# Designing a minibinder for a Microlunatus MarR family regulator

The target is a MarR family DNA-binding transcriptional regulator from Microlunatus: MALSERRAAALVGALHSVIRTTRYVAAKDHGHTMTGTLAGILKAVETDDLRLGDLAGQLMVAPSVASRAVAALEADGLVLRRPDPEDARACRIGITDLGRARLGEHKRYLLQRVVAALPDWDDDEAALAVQVLSRLELSLASSPLTHPVPTAKVLAGATALTLLDQTEPATA

The starting minibinder is: SSSSSSEREKAILKSLGYMNQLLEALKKKLEETEDEEEKKEIKKLIKIVKEYIELLSMAYVLID

Modelled complex:
Amino acid sequence: MALSERRAAALVGALHSVIRTTRYVAAKDHGHTMTGTLAGILKAVETDDLRLGDLAGQLMVAPSVASRAVAALEADGLVLRRPDPEDARACRIGITDLGRARLGEHKRYLLQRVVAALPDWDDDEAALAVQVLSRLELSLASSPLTHPVPTAKVLAGATALTLLDQTEPATA
Amino acid sequence: SSSSSSEREKAILKSLGYMNQLLEALKKKLEETEDEEEKKEIKKLIKIVKEYIELLSMAYVLID
């Protein structure tokens, strides 16, 4: 049976509502979290040392942004710089034992917030939700309607487009 | 650890990159804007984009 327009509208609305409410869980700070950029760098170098340029490229941030973030992490003892074996004038960024511990604490904090936000959920419901959302992602990604467009379509679904539409400037 | 985890990681990082680009464009728009009501709306968008960056960062760091 084909998807009705009523059910399609409900699906889009539910997806938007979930994304909107989930971002409050991720954004709320209780004083023990690091910023997403700092955590992202620690995650990126968790298993392999990377050159600063590779870090910046992988995270798609300007080299100066990556450089300042690495300097902050280095000052806190969470990463260190090692000479690049192929070019002694270059360095690679590696995680320290303290950096691994701090990343682990950050991961645990994030997971605890998700669990606390879902007190009436159990593992079966979570698994079903993941299965349905993964199938939805695959269906949308396989659609001929999904193709490269301006940055407004970076996030799945209509959330980024909705936000940009809300700020559309006054027109003549 | 699996190749499907690596694919999700790449997708999340791409989304983070586009959101970082959007944030920078909004910051530039804010600097160029003189109307106070328009500035308020741009600041609201910046706050929302930063929240999405934190959400994507959470997803990235939790991949295993």

All structures and binding effects here are predicted from computer-generated models, not measured.

## Q21H/E51Q

With Q21H/E51Q, predicted binding is essentially unchanged, so the starting design remains the template. Binder Glu51 forms a salt bridge with target Arg23 and rests against Ala27. Gln51 keeps a hydrogen bond to the arginine, suggesting that the charge is dispensable. Binder position 21 only grazes the target with either side chain.

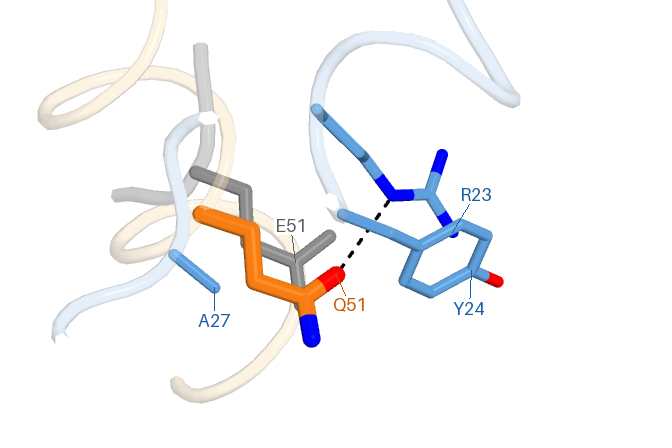
E51Q beside target Arg23, Tyr24 and Ala27, with the old side chain gray, the new one orange and target residues blue. Each close-up shows one of several predicted models, with close polar atoms joined by dashes; some don't hold up in repeat predictions, and the text doesn't count them.

## A11R/S57F/M58N

This candidate is predicted to bind more tightly and becomes the template. On the binder's second helix, Ser57 touches only target Gly36, whereas Phe57 spreads across Gly36, Thr37, Gly40, Leu59 and Val61. Glycines leave room on a helix surface, which plausibly suits a broad ring.

Binder Asn58 gives up methionine's contact with target Ala26, keeps Leu110 and adds a hydrogen bond to His106. Arg11 brushes target Glu137 and Leu138. The pose also shifts, bringing binder Glu54 into a hydrogen bond with target Thr37, so no single substitution can take the credit.

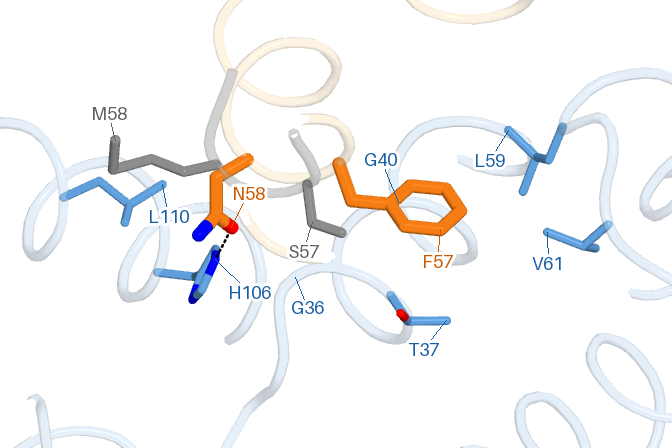
S57F and M58N with target Gly36, Thr37, Gly40, Leu59, Val61, His106 and Leu110.

## Q21L/L55V/Y60F

Q21L/L55V/Y60F is predicted to bind more weakly and is set aside. The substituted residues offer little explanation: Val55 still meets target Thr22 and Arg23, Phe60 still meets Gly40, Lys43 and Leu59, and position 21 stays clear. The cost may lie nearby, where binder Glu54 and Asn58 lose their hydrogen bonds to target Thr37 and His106.

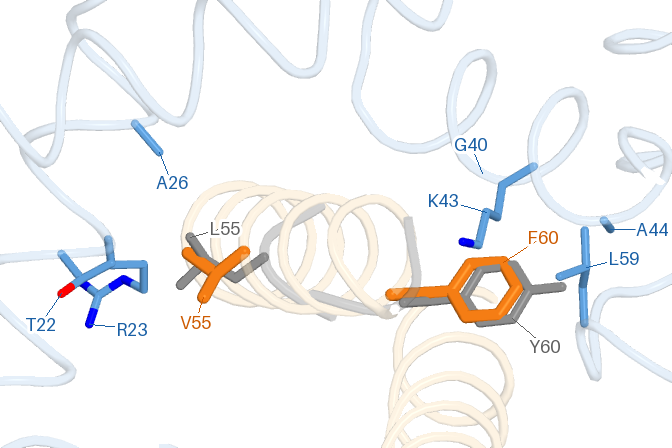
Y60F and L55V among target Thr22, Arg23, Ala26, Gly40, Lys43, Ala44 and Leu59.

## L22I/F57A/N58Q

The model predicts weaker binding for L22I/F57A/N58Q, and the template stays. Ala57 reaches only target Gly36, uncovering the rest of the ring's footprint. Gln58, a carbon longer than asparagine, keeps target Leu110 but misses the His106 hydrogen bond. Ile22 holds target Val154 and lets go of Ala158. Any of these losses could contribute.

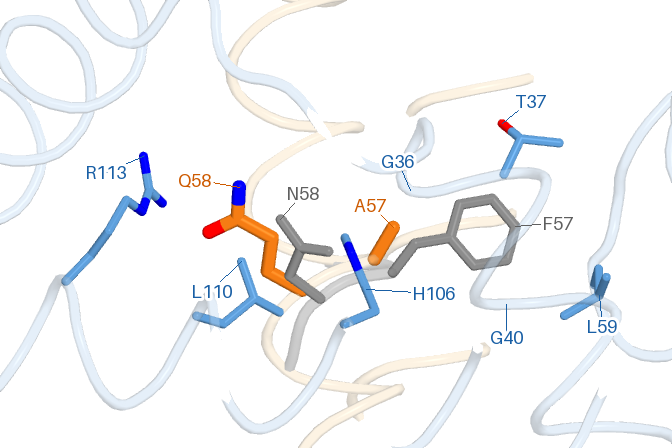
F57A and N58Q near target Gly36, Thr37, Gly40, Leu59, His106, Leu110 and Arg113.

## S5D/Y52T/I63V

Predicted binding tightens with S5D/Y52T/I63V, making this the new template. Binder Tyr52 lies against target Ile19, Arg23 and Leu161, while Thr52 hardly reaches Arg23. Asp5 makes no lasting contact, and Val63 retains isoleucine's backbone hydrogen bond to target Lys43.

The gains appear elsewhere. Target Lys43 picks up a salt bridge from binder Glu9 and a hydrogen bond from the Tyr60 backbone, and binder Leu55 regains target Ala26. Removing the bulky tyrosine may let the binder settle better, although that change is not tested alone.

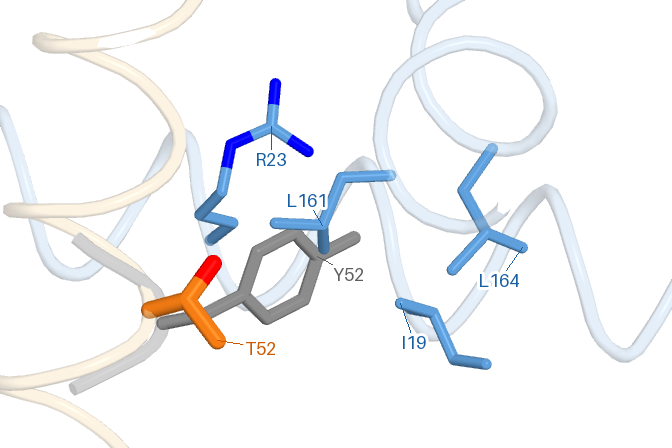
Y52T with target Ile19, Arg23, Leu161 and Leu164.

## L16M/V61E/L62F

This candidate is predicted to bind far more weakly and is dropped. It has no reliable pose, so only the template offers clues. There, binder Leu16 skims the target, Val61 sits against target Ala39 and Lys107, and Leu62 nestles among Lys107, Leu110 and Leu111. Glutamate could put a charge into a partly buried spot, and phenylalanine may fit poorly where leucine sits.

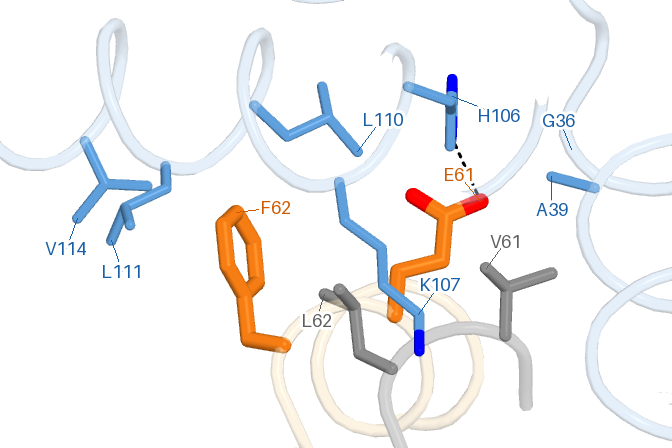
V61E and L62F with target Gly36, Ala39, His106, Lys107, Leu110, Leu111 and Val114.

## Y18P/F57I

Y18P/F57I weakens predicted binding and is not kept. Ile57 is hydrophobic, yet it touches only target Gly36, which suggests that the ring's shape matters. Position 18 has no lasting target contact before or after, but proline can distort the binder's first helix. That helix's Glu9 and Leu13 lose their contacts with target Lys43 and Leu59.

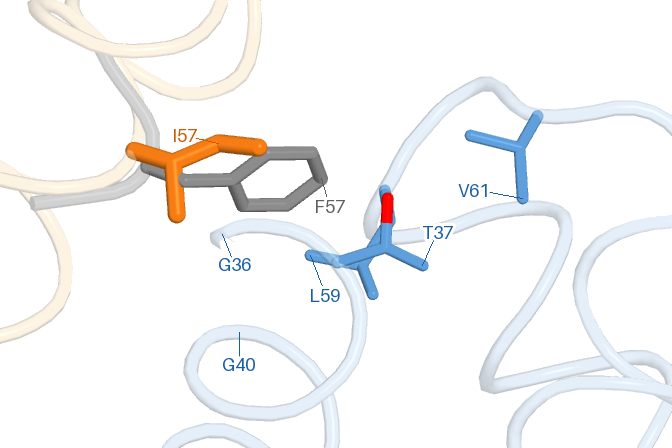
F57I against target Gly36, Thr37, Gly40, Leu59 and Val61.

## L22K/V61A

The prediction for L22K/V61A is about level with the template, which stays in place. Binder Ala61 keeps target Ala39 but no longer reaches Lys107, and position 22 is off the interface in both designs. The pose shifts and the binder's Glu9 salt bridge disappears, so neither that bridge nor valine's extra bulk seems essential.

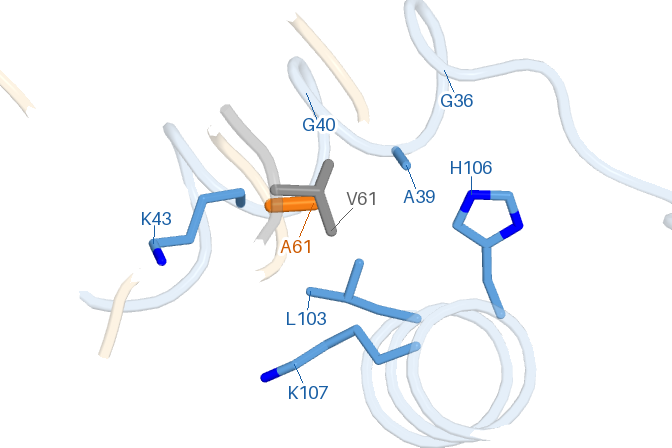
V61A near target Gly36, Ala39, Gly40, Lys43, Leu103, His106 and Lys107.

## L16I/L55Q

L16I/L55Q is predicted to bind more tightly and takes over as the template. Binder Ile16 lightly touches target Val61, in addition to the Leu59 and Met60 that leucine skims. Gln55 keeps target Arg23 and Ala26 while losing Thr22. A polar side chain may be comfortable beside the arginine, but these small contact changes do not clearly explain the gain.

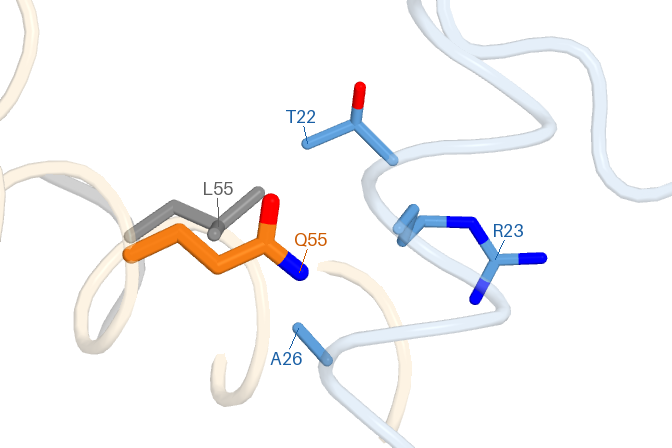
L55Q beside target Thr22, Arg23 and Ala26.

## L13N/E54K/L62A

Predicted binding falls sharply with L13N/E54K/L62A, which yields no dependable pose and is discarded. In the template, binder Glu54 accepts hydrogen bonds from the backbone of target Gly36 and Thr37, and from Thr37 itself. A carboxylate suits such backbone amides near the start of a helix, and lysine cannot accept those bonds. The other substitutions probably weaken binder Leu13's packing with target Leu59 and Leu62's with the Leu110 patch.

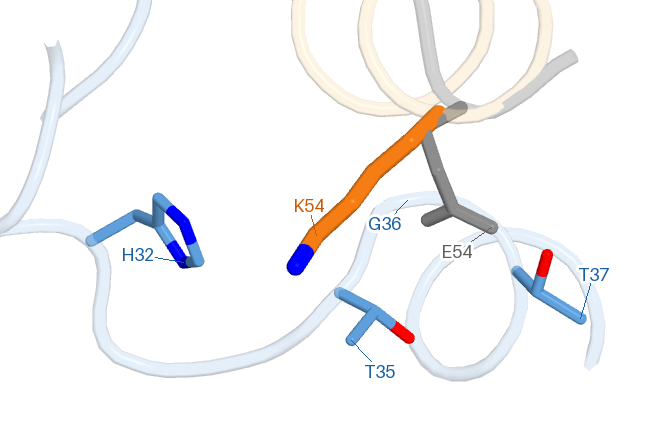
E54K laid onto the template's pose, with target His32, Thr35, Gly36 and Thr37.

## F57Y/Y60S

This pair is predicted to bind more weakly, leaving the template as it is. Binder Tyr57 keeps most of phenylalanine's contacts, losing target Val61 but adding a hydrogen bond to the Leu59 backbone. Ser60 retains the backbone bond to target Lys43 but none of tyrosine's packing with Gly40, Lys43 and Leu59. That lost cover is a plausible cause, though the pose also moves.

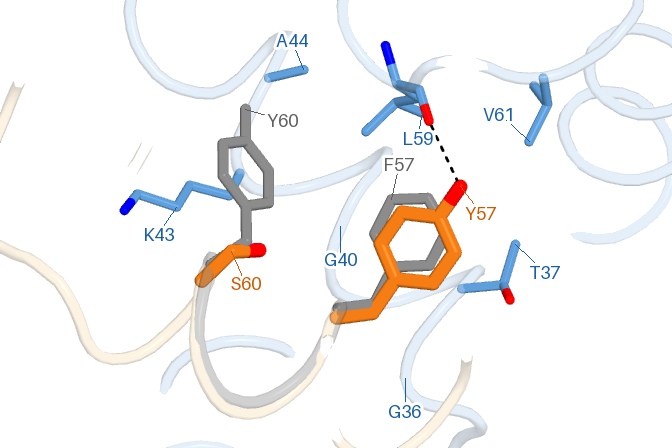
F57Y and Y60S with target Gly36, Thr37, Gly40, Lys43, Ala44, Leu59 and Val61.

## F57L/L62N

F57L/L62N is predicted to bind much more weakly and is not carried forward. Leu57 covers target Gly36 and Thr37 but falls short of Leu59 and Val61. Polar Asn62 only brushes target Lys107 and Leu110 and loses Leu111. Thinning both hydrophobic contacts at once probably accounts for the drop.

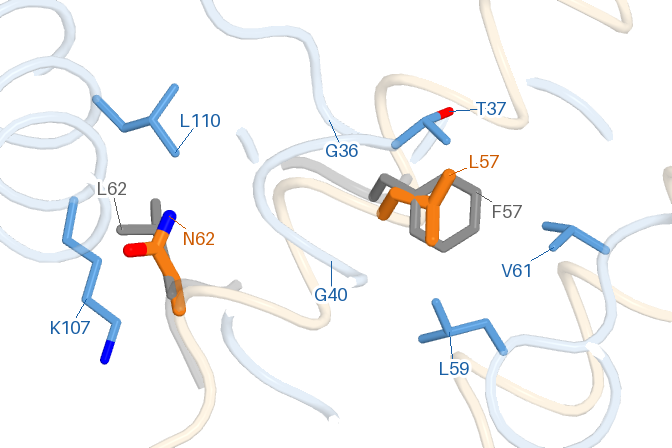
F57L and L62N near target Gly36, Thr37, Gly40, Leu59, Val61, Lys107 and Leu110.

## R11I/N58Y/Y60W

Far weaker binding is predicted for R11I/N58Y/Y60W, so the template stands. Binder Tyr58 trades the hydrogen bond to target His106 for one to the Met34 backbone and spreads onto Thr35 and Gly36. Trp60 adds target Ala44, while Ile11 gains Ala141 but loses arginine's salt bridge with Glu137. The pose shifts, and the extra packing may not repay the lost polar pairings.

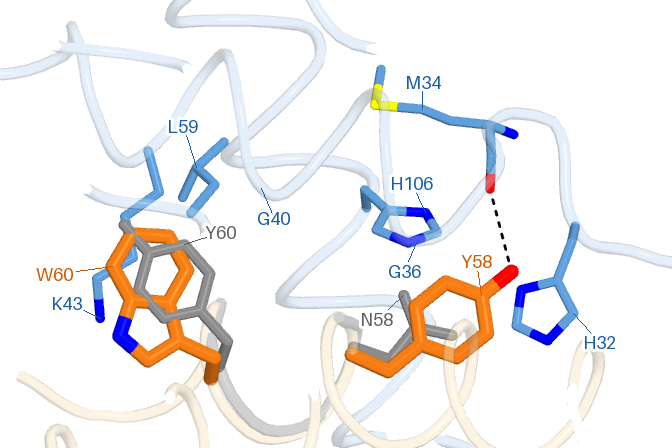
Y60W and N58Y with target His32, Met34, Gly36, Gly40, Lys43, Leu59 and His106.

## L13D/E54Y/F57H

This candidate is predicted to bind far more weakly, has no trustworthy pose and is left behind. Judging from the template, Asp13 would put a charge against target Leu59, Tyr54 would remove the carboxylate that binds Gly36 and Thr37, and His57 would offer a smaller, more polar ring. Their separate effects are unknown.

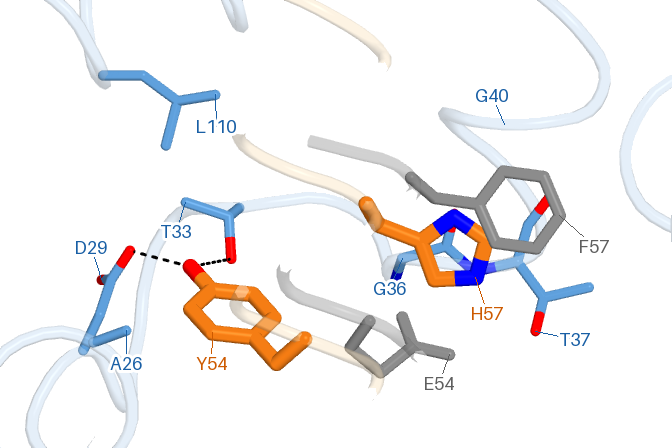
F57H and E54Y with target Ala26, Asp29, Thr33, Gly36, Thr37, Gly40 and Leu110.

## E9R/L13I

E9R/L13I makes little difference to predicted binding, and the template is retained. Arg9 gives up the salt bridge and only grazes target Lys43, which also loses its bond to the binder's Tyr60 backbone as the pose shifts. Ile13 keeps target Leu59 and adds Met60. Either the effects offset each other or both are minor.

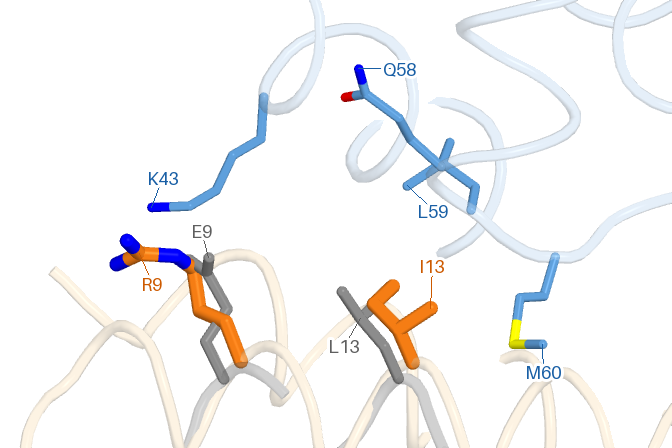
L13I and E9R beside target Lys43, Gln58, Leu59 and Met60.

## L22E/L26M/E54L

With L22E/L26M/E54L, the binder is predicted to bind more weakly, so these substitutions are not adopted. Leu54 rests on target Thr35 in a shifted pose and cannot reproduce glutamate's hydrogen bonds to Gly36 and Thr37. That is the likeliest cause, since binder position 22 loses only faint contacts with target Leu155 and Ala160, and position 26 has no lasting ones.

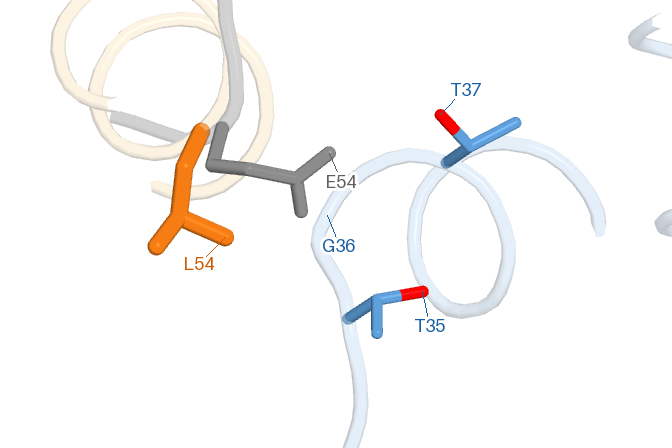
E54L with target Thr35, Gly36 and Thr37.

## What the predictions favor

The best design carries S5D/A11R/L16I/Y52T/L55Q/S57F/M58N/I63V and is predicted to bind far more tightly than the start, with a confidently modelled interface.

Its sequence is: SSSSDSEREKRILKSIGYMNQLLEALKKKLEETEDEEEKKEIKKLIKIVKETIEQLFNAYVLVD

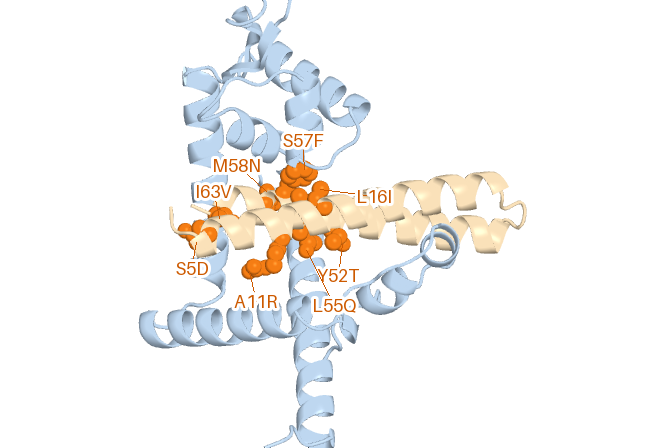
The final complex, with the target pale blue, the binder pale orange and side chains that differ from the start as orange spheres.

Because substitutions come in groups, the preferences at individual positions are inferences. The binder's second helix carries most of the interface. The predictions favor a broad aromatic ring, Phe57, across target Gly36, Thr37, Leu59 and Val61, with Tyr60 beside it over Gly40 and Lys43. They also favor aliphatic Leu62 against target Lys107, Leu110 and Leu111.

Polar residues complete the fit: Glu54 accepts hydrogen bonds from target Gly36 and Thr37, short Asn58 pairs with His106, and Gln55 lies by Arg23. From the first helix, a hydrophobic residue at 13 meets target Leu59, and Arg11 pairs with Glu137. Binder positions 9, 51 and 52 appear more forgiving, and 61 tolerates alanine.

The predictions argue against shrinking the rings at binder positions 57 and 60, enlarging Asn58, replacing Glu54 with a basic or bulky nonpolar residue, or making 13 or 62 polar. Bulk alone is a poor guide at this site, where the fit of each side chain seems to matter more.